# Side-chain chemistry at the interface between a minibinder and SpeD

The site on SpeD, a protein from Caudoviricetes, poses a problem of mixed chemistry. Its β-strands display aromatic and aliphatic side chains among histidines and charged groups, so a binder must cover nonpolar surface without leaving buried polar atoms short of partners.

The target sequence is: MKHVLFNLKDCLPCNCGSTLLDDEEFVKETLIEAAKIGKLEVLKVETHKFDPQGVTGFALLAESHISIHTWPEDNLARCDLFSCNPDTDYKAVINYMQGRFNSAEVKRWSCNRS

The starting minibinder, of 85 residues, is: GEMQRRLWAAMRESFLSAIRQNLLEKNNIPDSDDEEPEIAVERSPAFQELEKLADRIKDFGDRGDIASAAAVMGEIRRRLKEMNQ

Predicted starting complex, target first:
Amino acid sequence: MKHVLFNLKDCLPCNCGSTLLDDEEFVKETLIEAAKIGKLEVLKVETHKFDPQGVTGFALLAESHISIHTWPEDNLARCDLFSCNPDTDYKAVINYMQGRFNSAEVKRWSCNRS
Amino acid sequence: GEMQRRLWAAMRESFLSAIRQNLLEKNNIPDSDDEEPEIAVERSPAFQELEKLADRIKDFGDRGDIASAAAVMGEIRRRLKEMNQ
């Protein structure tokens, strides 16, 4: 089992001026696609929007999960990917999410939970 | 059911992960690929206090009290933002 924690830092708004980190539907769509990219089966995706801003989302997967917590005011997302599936492409998931939120910097920490 | 219990367990772990990331970043702890992080961050009073709140998320969620679970989520989020200042 592997657990990767990663921060998406310095997330920039899209050209439309919208804050993607505060867009609950955008976050939900991102989790669904990230799971596909990681070769993971999605069982359920849940999101929660907070006042005045911020989204928490997670995807419950067959043997895994992906989650995201956003602070739009800090241009920051804190994410994790936990998987028992040895075929999981962690780098592809992280790269996708970084691009999806226009993040300029990613910090990550990995551990093996065997 | 079982799916709901798995959902709230994963939600609790999700918040613990966010808490770990906050503390790892503040302490500039480098990436580790070899073992579970046996880290001082999990022994810190800040982690232990927030872990108790994360446990409450699962407790409320398992009982179907979504409003209370969401309130605890919000409290954790506020504390993490405050710690980043």

All structures and outcomes described here are computed, and none has been checked by experiment. The starting binder lays helix 1 across the strands, with further contacts from the following loop and helix 4. Each round ranks a variant against the parent sequence, meaning the best design up to that point.

## Round 1: I29T+L80Y

The binder's loop residue I29 hydrogen-bonds through its backbone to target W109, while L80 in helix 4 rests against target W71. With I29T+L80Y, the modelled interface deteriorates. Both contacts survive, but binder Q21 and E25 lose their packing against W109, suggesting an indirect cost in helix 1.

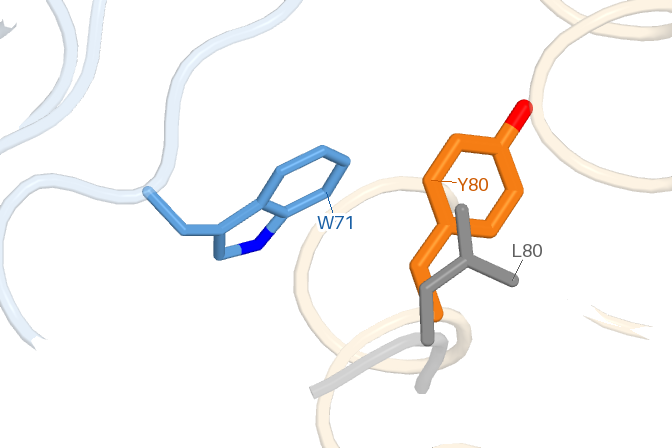
L80Y is shown beside target W71, with the old side chain in gray, the new one in orange and the target in blue. Throughout, dashed lines are the polar contacts of just the one model drawn; some don't hold up in repeat predictions, and the text doesn't count them.

## Round 2: Q21E+N84E

Two amides become acids: Q21 in helix 1, which touches target L5, N7, R78 and W109 and bonds to the C79 backbone, and N84 in helix 4, which hydrogen-bonds to R78. The prediction is essentially unchanged, and the parent sequence stays. E21 keeps the same partners, while E84 forms a salt bridge with R78 that brings no evident advantage.

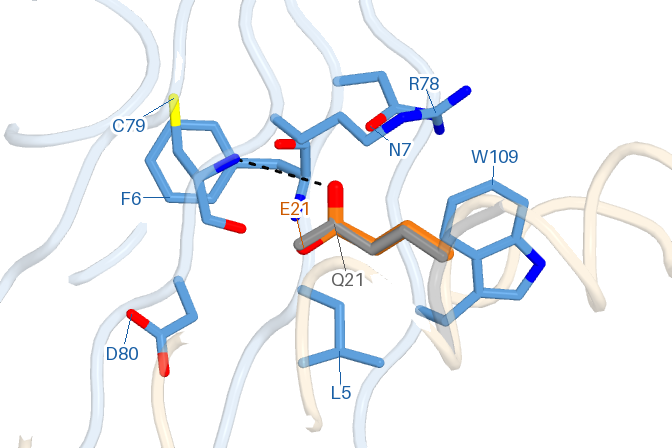
Q21E is shown among target L5, N7, R78, C79 and W109.

## Round 3: A18Y+E36T

A18 in helix 1 sits against target H69 and R78, whereas E36 in helix 2 only grazes target C111 and N112. The variant comes out behind in the prediction. Y18 adds packing and a hydrogen bond to target W71, and T36 has no lasting partner. Binder R6, S14 and Q21 each lose a contact, so the bulky ring may unsettle helix 1.

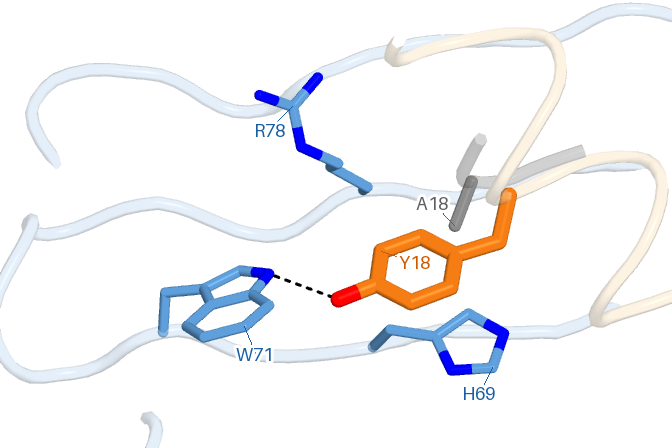
A18Y is shown with target H69, W71 and R78.

## Round 4: A10V+A18L

These mutations enlarge two alanines of helix 1, A10 against target F58 and A18 against target H69 and R78. The modelled interface improves, and A10V+A18L becomes the parent sequence. V10 now meets target H65, and L18 extends to target W71. Binder M3, M11 and F15 also gain packing. Leucine plausibly fills the space more comfortably than tyrosine, although its contribution cannot be separated from that of V10.

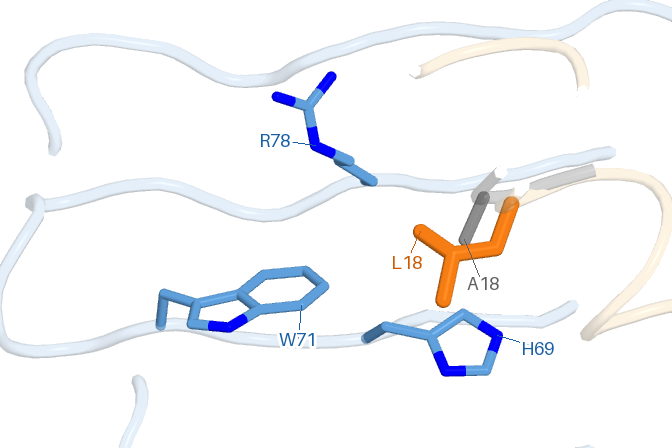
A18L is shown with target H69, W71 and R78.

## Round 5: E36Q+P37N

In helix 2, E36 skims target S110, C111 and N112, and P37 brushes C111. Replacing both with amides leaves the prediction about level, so neither is kept. The new residues find no stable partner on the target, which suggests that these positions are peripheral.

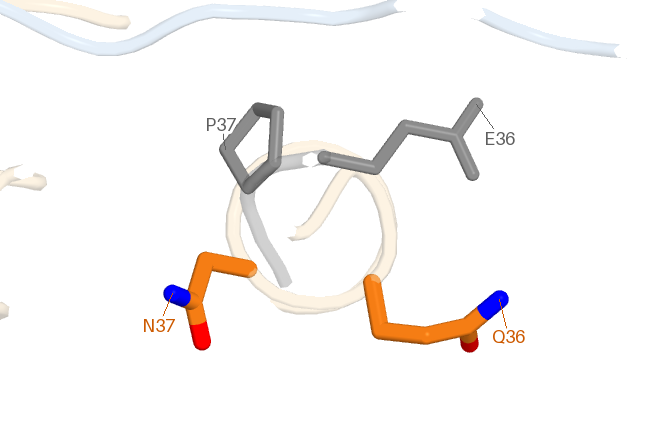
E36Q+P37N is shown with the old binder laid onto the new pose and no target residue near enough to draw.

## Round 6: Q4K+Q21E

In the parent sequence, helix 1 residue Q4 scarcely reaches target K44, while Q21 contacts target L5, R78 and the C79 backbone. Q4K+Q21E is expected neither to help nor to hurt, and is set aside. K4 has no persistent contact. E21 adds target F6, N7 and W109 and a salt bridge with R78, but the cost of stripping water from a carboxylate may offset these gains.

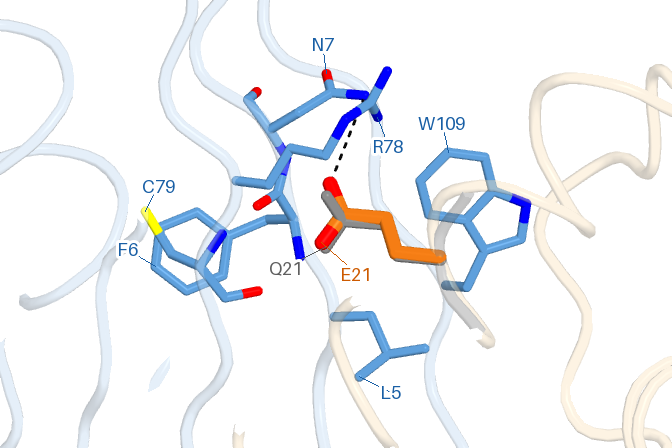
Q21E is shown among target L5, F6, N7, R78 and W109.

## Round 7: S14D+F15V

Midway along helix 1, S14 hydrogen-bonds to target S67 and H69 and touches F58, while F15 covers target T56, F58 and H69. The modelled interface deteriorates sharply. D14 keeps the hydrogen bonds but places a negative charge near target D80, and V15 no longer holds the surface. Charge repulsion and lost aromatic packing are both likely causes.

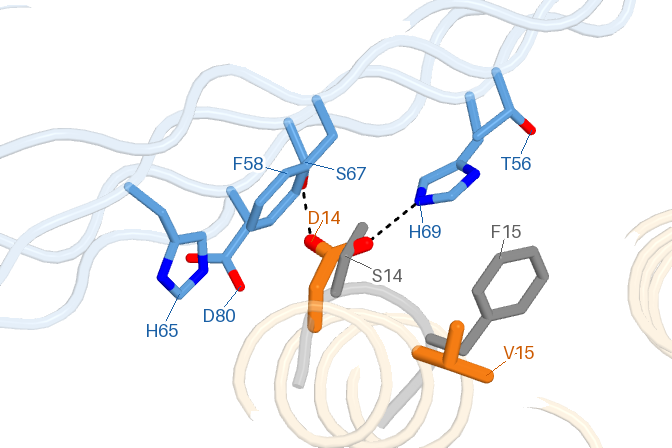
S14D+F15V is shown with target T56, F58, S67, H69 and D80.

## Round 8: L7K+R77L

L7 in helix 1 lies along target K44 and E46. R77 in helix 4 rests on target F50 and W71 and hydrogen-bonds to the T70 backbone. L7K+R77L comes out far behind in the prediction. The variant cannot be placed reliably on the target, so its contacts are unknown. Leucine cannot supply arginine's side-chain hydrogen bond, and lysine might be repelled by K44, but either explanation is conjecture.

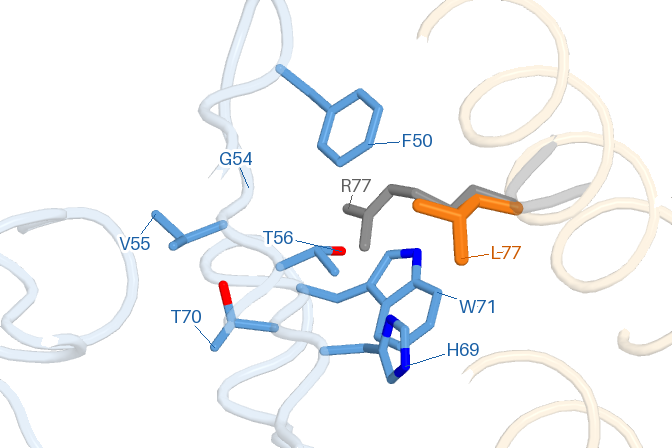
R77L is shown near target F50, T70 and W71, with the variant laid onto the earlier design's pose.

## Round 9: R20L+D31S

R20 in helix 1 touches target L5 and lies close to the similarly charged target R113; D31 in the loop contacts target K107 and R108. The modelled interface holds roughly steady, and the parent sequence is retained. L20 still meets L5, while S31 touches K107 and bonds to the R108 backbone. Separating the two positive charges brings no visible benefit in this pairing.

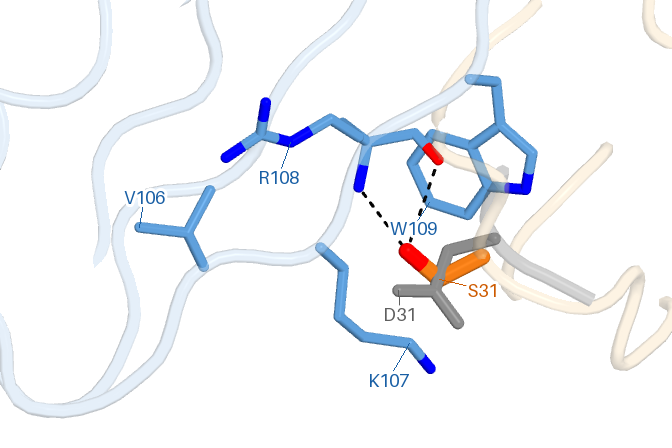
D31S is shown beside target V106, K107, R108 and W109.

## Round 10: Q21L+D31E

Binder Q21 contacts target L5, R78 and the C79 backbone, and binder D31 lies against target K107 and R108. This pair comes out ahead in the prediction and is carried forward. L21 gives up the hydrogen bond but packs among target L5, F6, R78, C79 and W109, while E31 adds a bond to the R108 backbone. The largely nonpolar surroundings probably suit leucine, though the longer acid may also contribute.

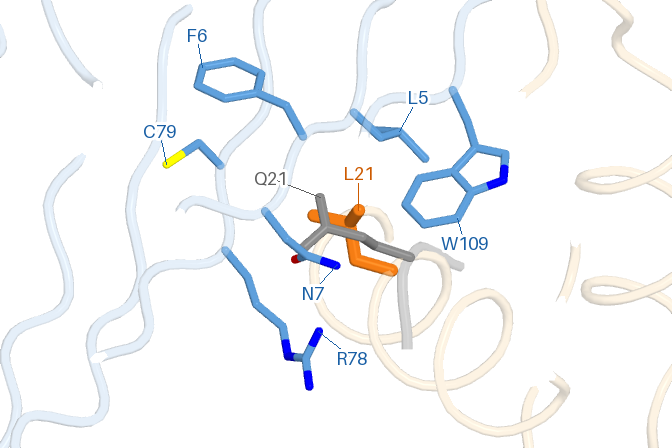
Q21L is shown among target L5, F6, R78, C79 and W109.

## Round 11: E25Q+E31T

E25 in helix 1 forms salt bridges with target K9 and R78 and a hydrogen bond with N7, while binder E31 engages target K107 and R108. Removing both charges is expected to hurt. Q25 hydrogen-bonds to N7 and R78 without the salt bridges, and T31 touches K107 and target W109 but loses its bond to R108. This basic region seems to prefer an acid at one or both positions.

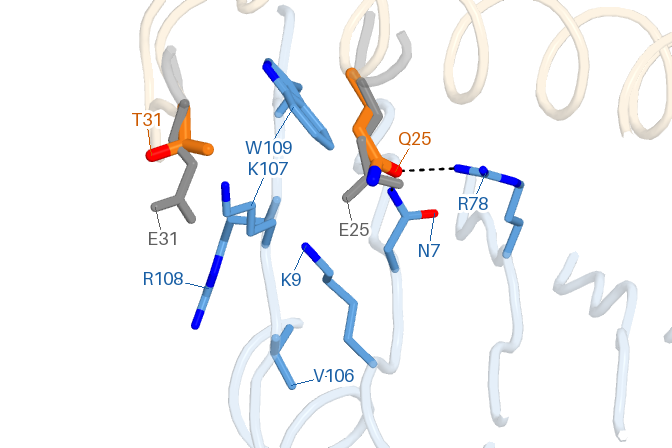
E25Q+E31T is shown with target N7, K9, R78, K107, R108 and W109.

## Round 12: S17Y+E38I

S17 in helix 1 hydrogen-bonds to target H3 and D80, and E38 in helix 2 touches target L5 and pairs with R113. The prediction hardly moves, so the mutations are dropped. Y17 lies against H3, L5 and D80 and bonds to R113, while I38 contacts L5 and target C111. New packing may roughly repay the lost polar interactions.

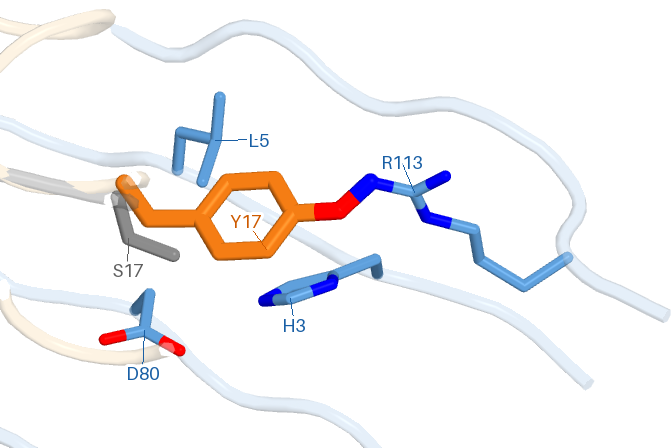
S17Y is shown with target H3, L5, D80 and R113.

## Round 13: L21F+E31K

Binder L21 nestles among target L5, F6, R78, C79 and W109, and binder E31 lies beside target K107 and R108. With L21F+E31K, the modelled interface deteriorates greatly. F21 retains only L5 and W109, and K31 loses steady contact with the target. The ring may be too large for the recess, and the lysine is probably repelled by the basic strand.

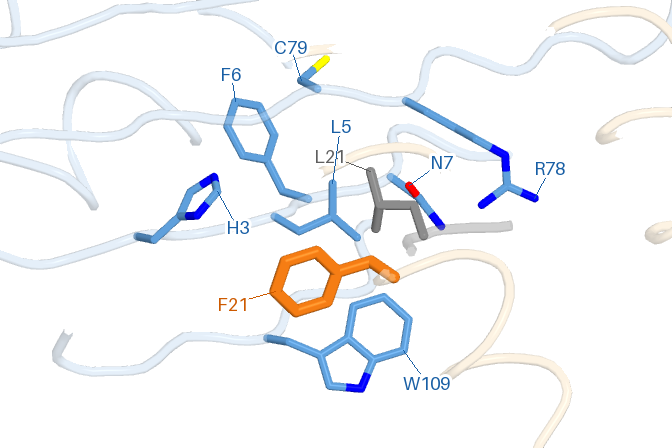
L21F is shown among target L5, F6, R78, C79 and W109.

## Round 14: S32F+M73Y

S32 in the loop shares a backbone hydrogen bond with target S110, and M73 in helix 4 leans on target F50. The aromatic pair comes out behind in the prediction. F32 keeps the bond and adds packing against target W109 and S110, while Y73 adds target H48. Binder E35 and E38 lose packing, which could reflect a disturbed helix 2, but the contacts do not clearly explain the result.

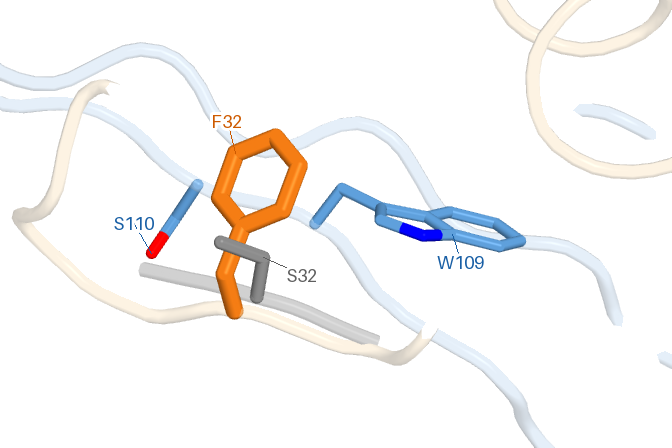
S32F is shown beside target W109 and S110.

## Round 15: E38F+A70F

E38 in helix 2 contacts target L5 and forms a salt bridge with R113, while A70 in helix 4 only just reaches target H48 and F50. The two phenylalanines are expected to help, and both enter the parent sequence. F38 spreads over target L5, W109, S110 and C111, and F70 settles against H48. Broader packing apparently outweighs the lost salt bridge, though neither mutation is tested alone.

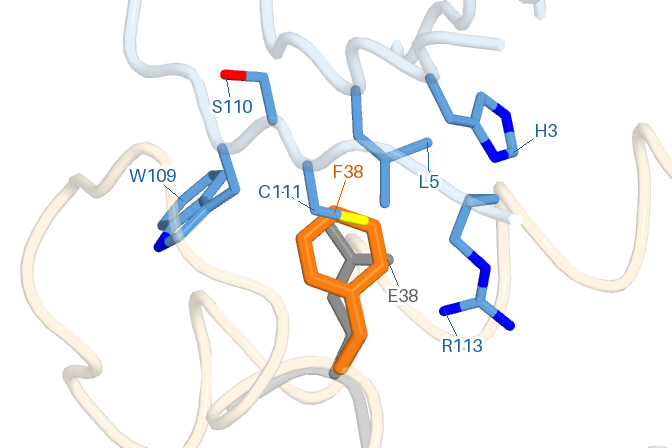
E38F is shown with target L5, W109, S110, C111 and R113.

## Round 16: E13K+F70L

E13 in helix 1 makes glancing contact with target H65, and binder F70 rests on target H48. E13K+F70L draws about level in the prediction and is not adopted. K13 remains marginal and L70 still meets H48, suggesting that position 70 does not require an aromatic ring.

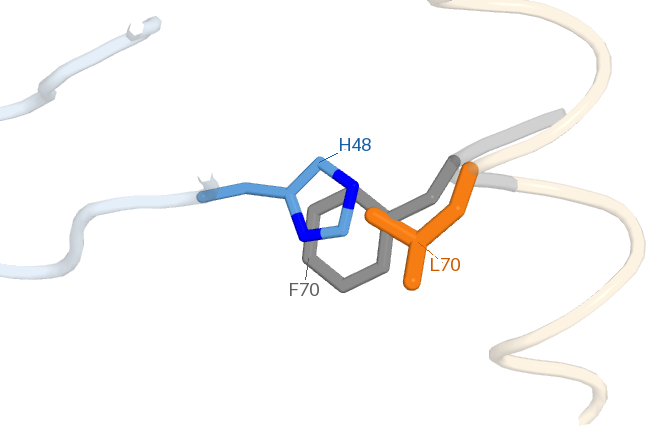
F70L is shown beside target H48.

## The combined design: A10V+A18L+Q21L+D31E+E38F+A70F

The best design of the series is the variant from round 15, which also carries the mutations of rounds 4 and 10. It comes out far ahead of the starting binder in the prediction, and its interface is modelled with confidence.

Its sequence is: GEMQRRLWAVMRESFLSLIRLNLLEKNNIPESDDEEPFIAVERSPAFQELEKLADRIKDFGDRGDIASAFAVMGEIRRRLKEMNQ

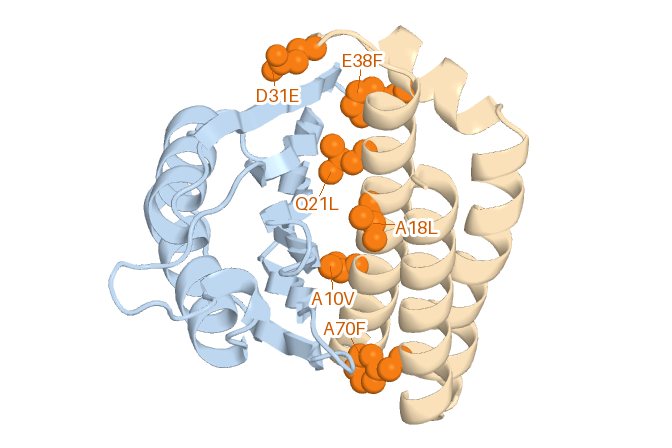
The final complex is shown with the target in pale blue, the binder in pale orange and the side chains that differ from the start as orange spheres.

## What SpeD asks of a binder

Because the mutations come in pairs, preferences at single positions are inferences. The predictions favor an interface carried by helix 1, with medium-sized aliphatic side chains: binder V10 against target H65, binder L18 against target H69, W71 and R78, and binder L21 among target L5, F6 and W109. Alongside these, they favor an aromatic residue at binder position 15, a neutral hydrogen-bonding residue at 14, and an acid at 25 facing target K9 and R78.

Beyond that helix, the favored loop carries glutamate at position 31 and bonds through its backbone to target W109 and S110. Helix 2 offers phenylalanine at 38 to the patch around target L5 and W109. Helix 4 places leucine or phenylalanine at 70 against target H48 and keeps arginine at 77 beside target F50, T70 and W71.

The predictions disfavor variants with aromatic rings at binder positions 18 or 21, a negative charge at 14 near target D80, or lysine at 31 near target K107 and R108. They also disfavor replacing binder L7 and R77 together. Extra bulk, as tried at positions 32, 73 and 80, is no assurance of a better modelled interface, since those variants lose packing elsewhere.